The target is thioredoxin from Kurthia.

Target sequence: MSILHITNPQQINEQVATNKMVVLNFWATWCGPCRMFAEVLEQLDDNNDDIQVLKVNVDEHPEISEKFDVMGIPHTRVILNNSMYEPLVGHIPLEQLEPMLRSEIDGQ

Starting nanobody (both chains are numbered sequentially): QVQLVESGGGSVQAGGSLRLSCAASGQTLSISLMGWFRQAPGKEREGVAALLVNSGRTYYADSVKGRFTVSLDNAKNTVYLQMNSLKPEDTALYYCAADDLNFNLTLEPGEYDYWGQGTQVTVSA

A model of the two together, with the target as the first chain:
């Protein structure tokens, strides 16, 4: 499974429709914590076939960032079964993030 | 940009039925949430029904549950509100609303960016 870099907003709608869980991450090249979190997201994607990671560059897509009320980065929205969760802001270690997300998926 | 046009409003006797239609046009591929709202004279606008476009999941206000059904025809970009067992208290101006990239099934009007002009429903005792 590959992390998808969003180039237009309809891709987000399409991925939510076809995936049980979508992890939508807002980032920028100038953001140091974003680079550390990218490693976490790659491992999350590698370990979980039922989670699709989407990445949105806030400099390339300010209109999408505004729609999701992104105030700081890294900013992450989790969408499970078409229901969107409260934002997760900042870097989160894999050992904290992955069990949290697995608990939501498995606790259906 | 998204344009929403409602139709199907009118006058009926209590116990009757009406079907409202809402045709969406423009850049509709990002639309993920559609809903129906109503506003009676002297009251605040309230949510009636909502539908997530991709999953077909629906949510209804308690006051209409079991009587109203929201559905979608993707081929025509049209959402419907079937209203059965109508009561005088259902009299209101009915609005279609939509939002893009919103995946919360909600009846909060502030969550919707696009709005139609409304269609009047009048239910006589």
């Amino acid at each position: 499974m590959s992390i998808l870099h969003i180039t237009n907003p309809q891709q987000i709608n399409e991925q939510v429709a076809t995936n049980k869980m979508v992890v939508l991450n807002f980032w920028a090249t100038w953001c140091g914590p974003c680079r550390m979190f990218a490693e976490v997201l790659e491992q999350l994607d590698d370990n979980n076939d039922d989670i699709q990671v989407l990445k949105v560059n806030v400099d390339e897509h300010p209109e999408i960032s505004e729609k999701f009320d992104v105030m700081g980065i890294p900013h992450t929205r989790v969408i499970l079964n078409n229901s969107m969760y409260e934002p997760l802001v900042g870097h989160i270690p894999l050992e904290q993030l992955e069990p949290m997300l697995r608990s939501e998926i498995d606790g259906q | 940009q998204v344009q929403l046009v409602e139709s199907g409003g009118g006058s009926v006797q209590a116990g009757g039925s009406l079907r409202l239609s809402c045709a969406a046009s423009g850049q509709t591929l990002s639309i993920s949430l559609m809903g129906w709202f109503r506003q009676a004279p002297g009251k605040e606008r309230e949510g009636v029904a909502a539908l997530l476009v991709n999953s077909g999941r629906t949510y209804y206000a308690d006051s209409v549950k079991g009587r109203f059904t929201v559905s979608l025809d993707n081929a025509k970009n049209t959402v419907y509100l079937q209203m059965n067992s109508l009561k005088p208290e259902d009299t209101a101006l009915y609005y279609c609303a939509a939002d893009d990239l919103n995946f919360n099934l909600t009846l909060e009007p502030g969550e919707y960016d696009y709005w139609g002009q409304g269609t009047q429903v009048t239910v006589s005792a």

All structures here are computed, and the effects on binding are estimates from those models, untested by experiment.

## Round 1: Phe103 to Ile

Q: The nanobody's Phe103, in CDR3, rests against Ile12, Asn13, Val16 and Ile79 of the target. Does substituting Ile leave predicted binding intact?

A: No, it severely impairs it, and the starting design remains the incumbent. No reliable bound arrangement emerges. A short, branched side chain probably cannot cover this largely hydrophobic patch as the flat ring does.

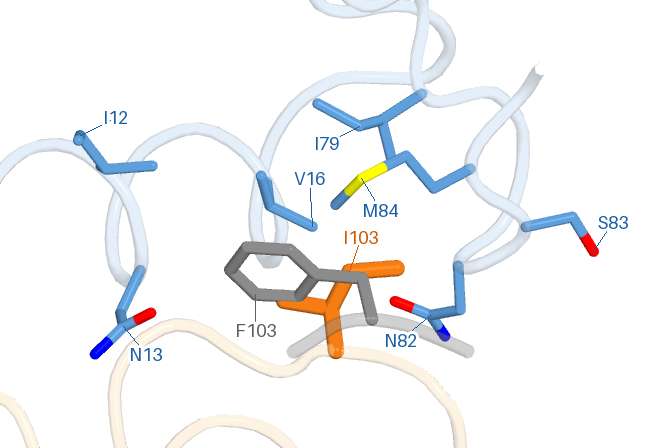
Phe103 to Ile beside target Ile12, Asn13, Val16 and Ile79, with the old side chain gray, the new one orange and target residues blue. Here and below, any dashes link polar atoms that lie close in one sampled model; the text goes by what most predictions agree on, which may be fewer bonds.

## Round 2: Asp99 to Glu

Q: Asp99 in CDR3 forms a salt bridge with target Lys67. How does the Glu variant compare with the incumbent in predicted affinity?

A: It matches it closely and is not kept. Glu preserves the salt bridge, though the nanobody's Asp100 loses its backbone hydrogen bond to that lysine. The flexible lysine can apparently accommodate either length of acid.

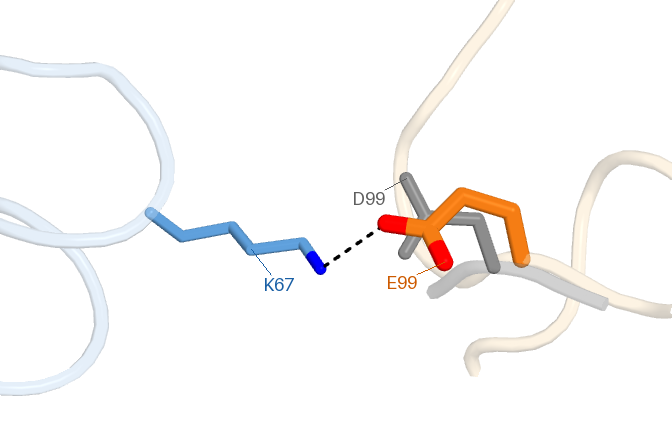
Asp99 to Glu, with target Lys67.

## Round 3: Phe103 to Leu

Q: What would you expect Phe103 to Leu to do to binding, given the ring's contacts with target Ile12, Asn13, Val16 and Ile79?

A: Probably weaken it greatly, so Phe stays. Again the complex cannot be modeled with confidence. With two differently branched aliphatic residues faring alike, the patch seems to need the ring's size or shape as well as its hydrophobicity.

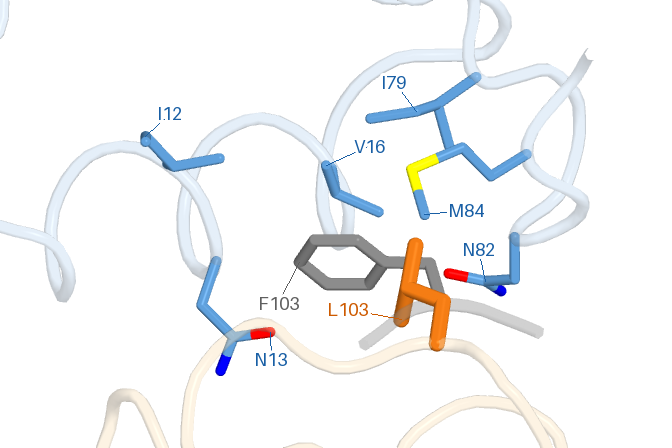
Phe103 to Leu, with target residues including Ile12, Asn13, Val16 and Ile79.

## Round 4: Ser32 to Arg

Q: Ser32 in CDR1 only grazes target Asn13. Is binding predicted to survive a substitution to Arg?

A: No, it suffers badly, and the incumbent stands. The model finds no convincing placement, leaving no contacts to interpret. Arginine's long, charged side chain may be hard to accommodate so close to the target.

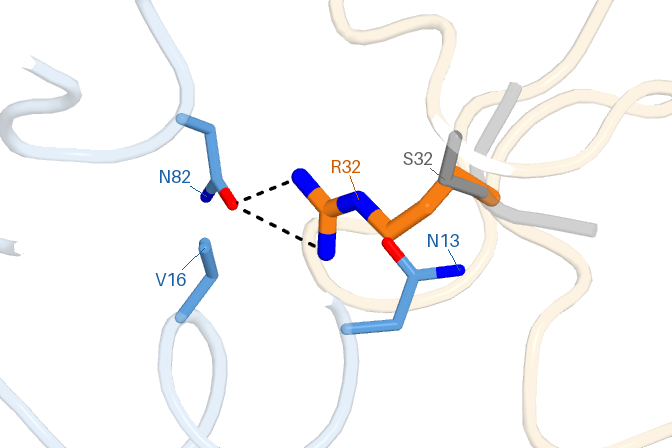
Ser32 to Arg, with target Asn13, Val16 and Asn82.

## Round 5: Ser32 to Gln

Q: The same serine, at the fringe of target Asn13, becomes Gln. How does modeled affinity compare with the incumbent's?

A: It is about level, and Ser is retained. Gln32 hydrogen-bonds to target Asn82. Meanwhile target Asn13 gains a bond from the Ser30 backbone but loses those from the nanobody's Ile31 and Asn54, so the changes may cancel. Some extra bulk evidently fits, suggesting that arginine's trouble is its charge or still greater length.

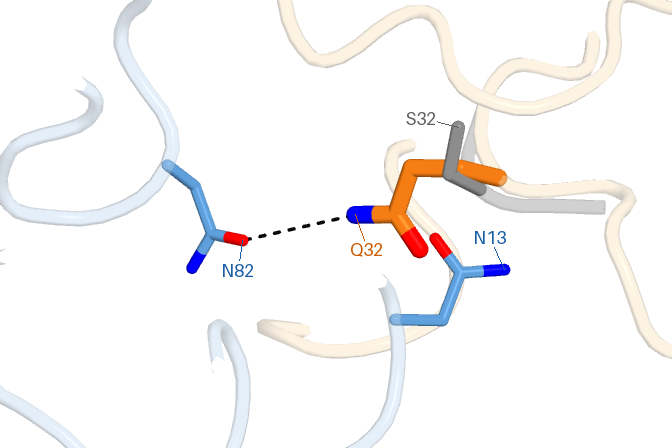
Ser32 to Gln, with target Asn13 and Asn82.

## Round 6: Asn104 to Thr

Q: Asn104 in CDR3 hydrogen-bonds to the backbone of target Met84. What, if anything, should we expect Thr to do to binding?

A: Probably nothing, and it is not adopted. Thr only brushes that methionine, while the nanobody's Phe103 now leans against it. Either the hydrogen bond is worth little or the new packing compensates.

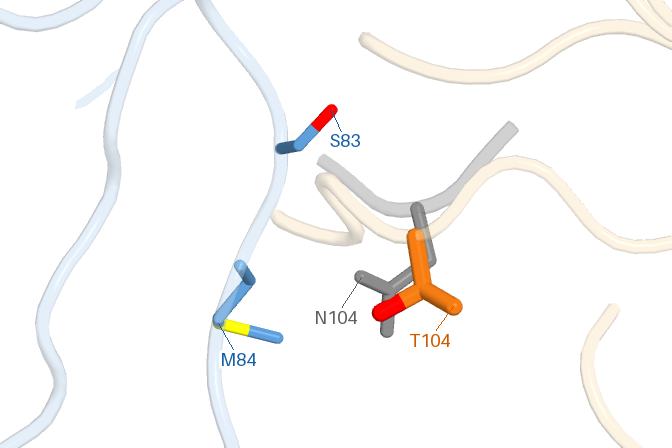
Asn104 to Thr, with target Ser83 and Met84.

## Round 7: Glu111 to Lys

Q: Glu111 in CDR3 has no lasting contact with the target. Does Glu111 to Lys leave predicted binding intact?

A: Yes, and it improves it, giving a new incumbent. Lys111 also stays clear of the target, but Phe103 gains contact with target Met84. The Thr104 variant has that contact without benefit, so it is an incomplete explanation. The charge reversal may suit a target that is acidic overall, or alter how CDR3 sits.

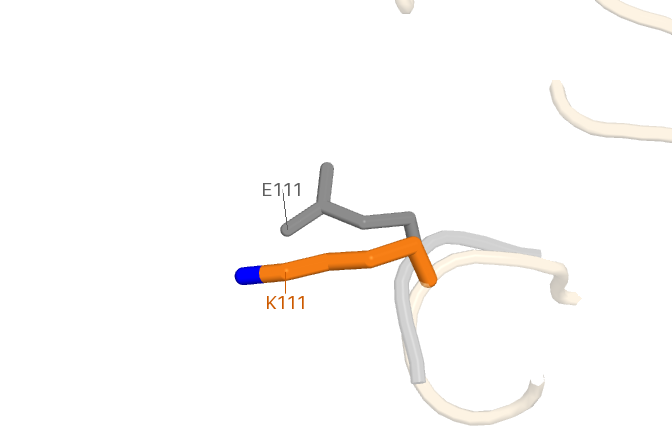
Glu111 to Lys, with no target residue near enough to draw.

## Round 8: Leu52 to Thr, Ser55 to Ala

Q: In CDR2, Leu52 now just skims target Asn82, and Ser55 lies against it. How does a variant with Thr52 and Ala55 compare in predicted affinity?

A: It comes out much like the incumbent, and neither substitution is kept. Neither new residue holds a contact. CDR1 rearranges: Leu29 releases target Gln10 and Asn13, and Ser30 leaves target Pro9, while Ser30 and Ser32 form new hydrogen bonds along that helix. The lost CDR2 contacts may be minor, or offset by these bonds.

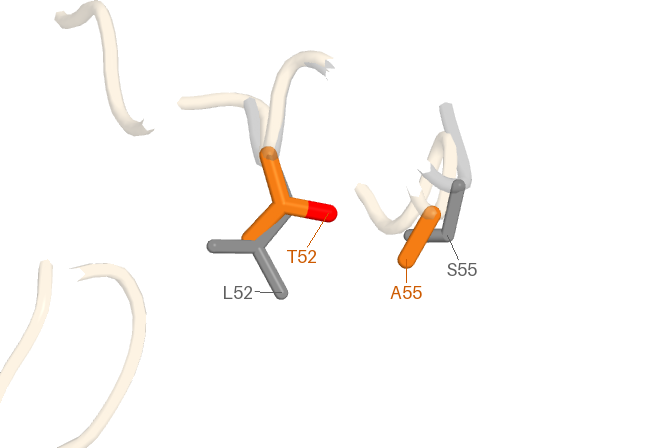
Leu52 to Thr and Ser55 to Ala, with the old binder laid onto the new pose and no target residue near enough to draw.

## Round 9: Leu52 to Asn, Arg57 to Ser

Q: Leu52 skims target Asn82, and Arg57, also in CDR2, hydrogen-bonds to target Ser83. What would you expect from Leu52 to Asn together with Arg57 to Ser?

A: Probably stronger binding, and the pair enters the incumbent. Asn52 hydrogen-bonds to the backbone of target Asn82, while Ser57 makes no steady contact. The nanobody's Asn54 also bonds to Asn82, and its Leu101 reaches target Asn13. An amide plausibly suits this polar loop better than leucine, but neither substitution can be credited alone.

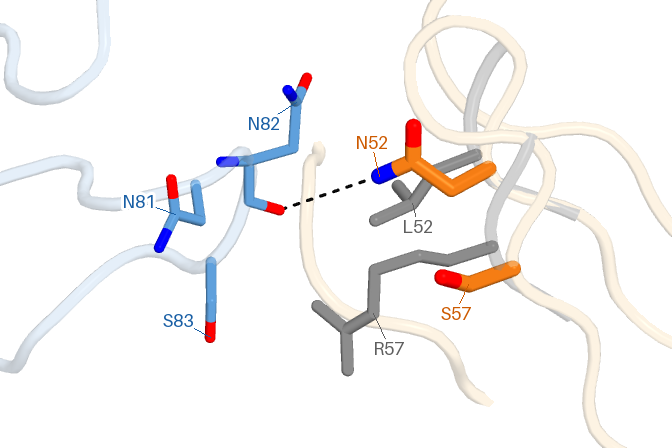
Leu52 to Asn and Arg57 to Ser, with target Asn81, Asn82 and Ser83.

## Round 10: Ser30 to Gly, Leu101 to Val

Q: Ser30 in CDR1 touches target Pro9, and Leu101 in CDR3 nestles among target Pro9, Ile12, Asn13 and Phe68. Does modeled binding withstand Gly30 and Val101 together?

A: No, it drops sharply, and both are discarded. Gly30 makes only glancing contact with target Gln10 and Asn13. Val101 touches target Pro9, Lys67 and Phe68 but misses Ile12 and Asn13, which the nanobody's Phe103 picks up. Target Lys67 loses its salt bridge to Asp99 and its backbone bond from Asp100. Valine may underfill the site and glycine may loosen CDR1, though their shares are unknown.

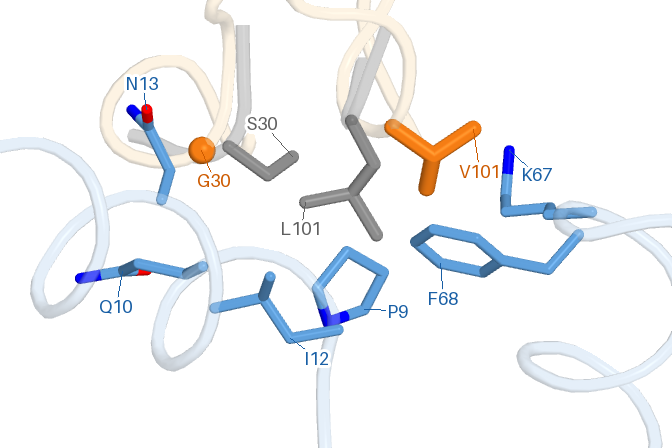
Ser30 to Gly and Leu101 to Val, with target Pro9, Gln10, Ile12, Asn13, Lys67 and Phe68.

## Round 11: Ile31 to His

Q: Ile31 in CDR1 hydrogen-bonds through its backbone to target Asn13. How does the His variant compare in predicted affinity?

A: It falls short of the incumbent, so Ile stays. His31 hardly meets Asn13, and the Leu29 backbone loses its bond there too, although Ser30 gains one. Other contacts reshuffle. Since the original bond uses the backbone, isoleucine's side chain probably helps by holding the loop in shape.

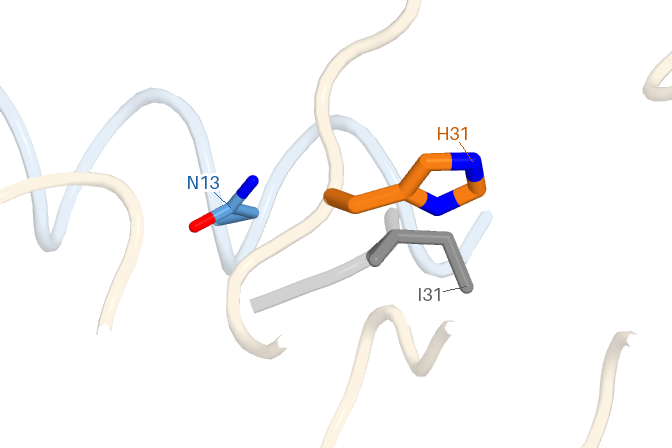
Ile31 to His, with target Asn13.

## Round 12: Asp99 to Ala

Q: Asp99 is still salt-bridged to target Lys67. What effect on binding would you expect from Asp99 to Ala?

A: Probably a gain, and Ala99 joins the incumbent. It has no persistent target contact, and the nanobody's Asp100 also loses its salt bridge to Lys67, so the contacts do not explain the result. Exposed salt bridges often contribute little. With Glu neutral and Ala favorable, shedding one of several clustered acids may be what helps.

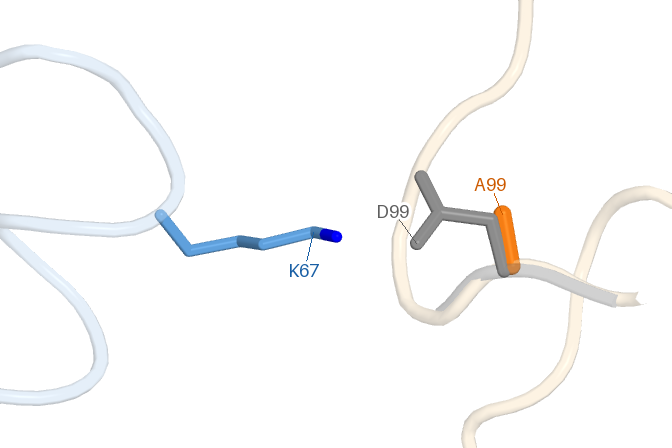
Asp99 to Ala, with target Lys67.

## Round 13: Ser55 to Gln

Q: Ser55 in CDR2 sits against target Asn82. Does Ser55 to Gln preserve predicted binding?

A: No, it impairs it, and Ser remains. Gln55 keeps that contact and adds a hydrogen bond to the backbone of target Asn81, but the nanobody's Phe103 trades target Met84 for Asn82. The larger side chain may disturb the fit against this loop by more than one bond can repay.

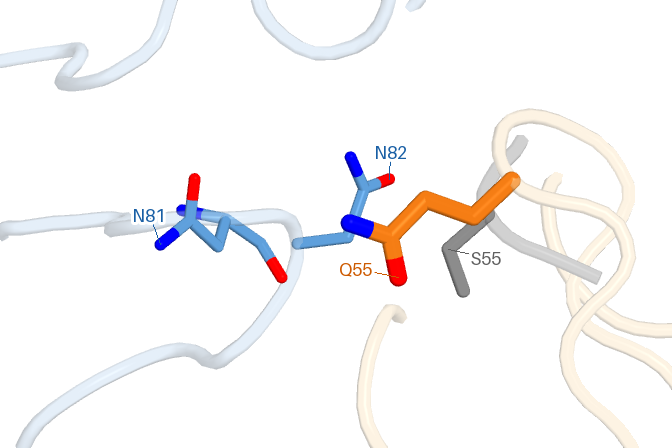
Ser55 to Gln, with target Asn81 and Asn82.

## Round 14: Asn104 to Pro

Q: Asn104 now both touches target Met84 and hydrogen-bonds to its backbone. Where does the Pro variant stand in computed affinity?

A: Below the incumbent, so it is dropped. Pro104 merely grazes target Asn82, and the nanobody shifts. Leu29 and Ser30 lose their former contacts with the target helix, while new ones form through Ser30, Ser32 and Asp100. Because Thr earlier gives up the hydrogen bond harmlessly, proline's constrained backbone is the likelier cause.

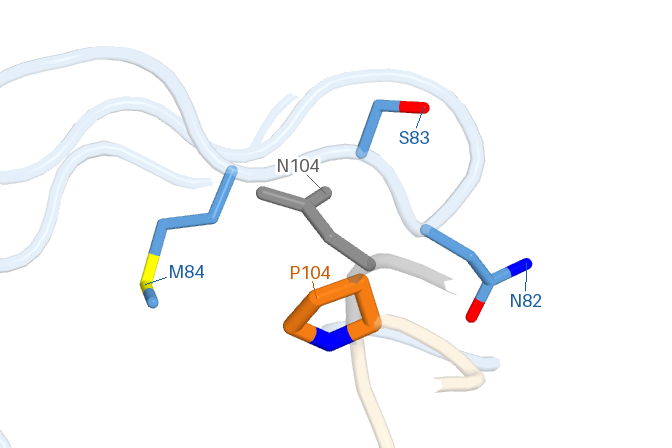
Asn104 to Pro, with target Asn82, Ser83 and Met84.

## Round 15: Leu29 to Val

Q: Leu29 in CDR1 lies against target Gln10, and its backbone hydrogen-bonds to target Asn13. What would you expect Val to do to binding?

A: Probably weaken it, and Leu is retained. Val29 keeps both interactions, so the contacts offer no explanation. The shorter side chain may bury less surface or support the loop less well.

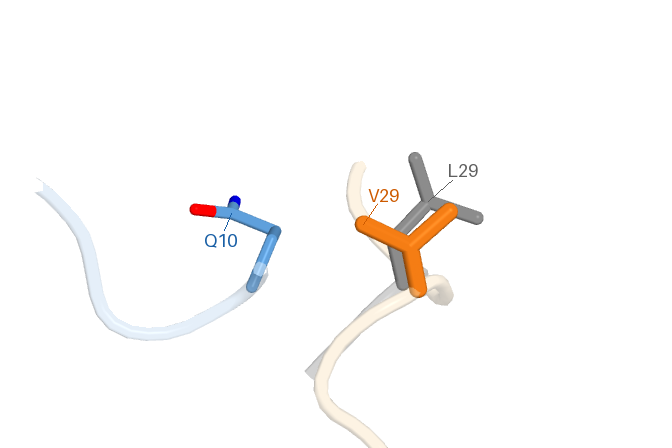
Leu29 to Val, with target Gln10.

## Round 16: Asp100 to Glu

Q: Asp100 in CDR3 holds target Lys67 through a backbone hydrogen bond. Does Asp100 to Glu leave modeled binding intact?

A: Yes, and it strengthens it, making this variant the incumbent. Glu100 keeps the same bond and adds no contact, so the cause is unclear. The longer side chain may place its charge more comfortably or favor the loop's bound shape.

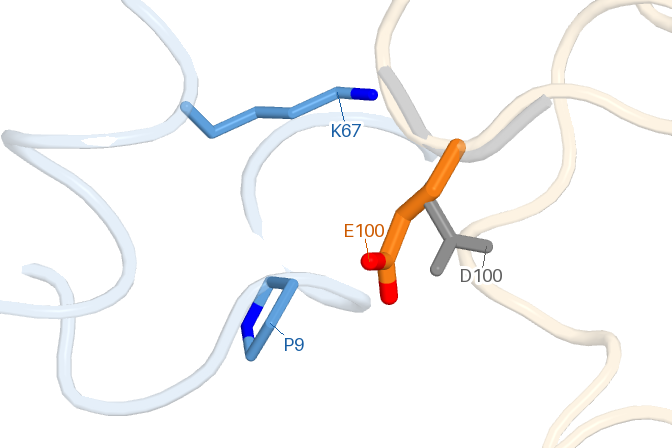
Asp100 to Glu, with target Pro9 and Lys67.

## Round 17: Ser30 to Ile, Lys111 to Glu

Q: Ser30 touches target Pro9 and Gln10, while Lys111 makes no steady contact. How does a variant with Ile30 and Glu111 compare in predicted affinity?

A: It falls far short, and the incumbent stands. Ile30 touches the same two residues, and Glu111 stays off the target. The nanobody's Leu101 loses target Pro9, its Phe103 gains target Ile12, and hydrogen bonding to target Asn82 passes from Asn54 to Ser55 and Ser57. Undoing round 7 plausibly costs something, but bulk at position 30 may contribute too.

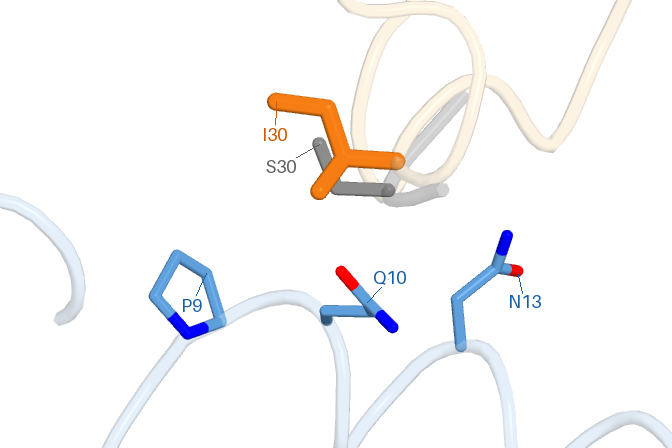
Ser30 to Ile, with target Pro9, Gln10 and Asn13.

## The resulting design

The best design is the incumbent from round 16, carrying Leu52 to Asn, Arg57 to Ser, Asp99 to Ala, Asp100 to Glu and Glu111 to Lys. Its interface is modeled with confidence, and it is predicted to bind far better than the starting nanobody.

Final sequence: QVQLVESGGGSVQAGGSLRLSCAASGQTLSISLMGWFRQAPGKEREGVAALNVNSGSTYYADSVKGRFTVSLDNAKNTVYLQMNSLKPEDTALYYCAAAELNFNLTLEPGKYDYWGQGTQVTVSA

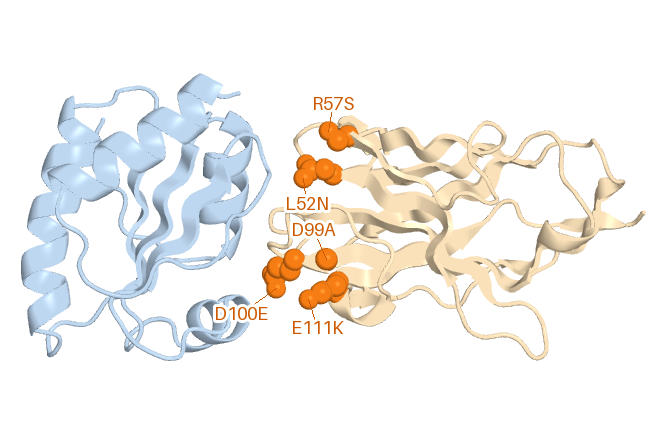
The final complex, with the target pale blue, the nanobody pale orange and side chains that differ from the start as orange spheres.

## What this target wants

The predictions favor a hydrophobic center supplied by CDR3. Phe103 covers target Val16, Ile79 and Met84, and neither Ile nor Leu replaces it. Leu101 fits among target Pro9, Ile12, Asn13, Lys67 and Phe68, though the evidence against shortening it comes from a paired substitution.

In CDR1, they favor Leu29 and Ile31, whose backbones bond to target Asn13, and Ser30 beside target Pro9 and Gln10. In CDR2, they favor small polar residues near target Asn82: Asn54, Ser55, and Asn52 paired with Ser57. Asn104 bonds to target Ser83 and Met84, although Thr is tolerated there.

Target Lys67 keeps a backbone bond from Glu100 and a salt bridge from Asp113, but the models prefer Ala to an acid at 99, and Lys to Glu at 111. They disfavor Val29, His31, Arg32, Gln55 and Pro104. Throughout, preserving the central packing and loop shapes appears to matter more than adding hydrogen bonds or salt bridges.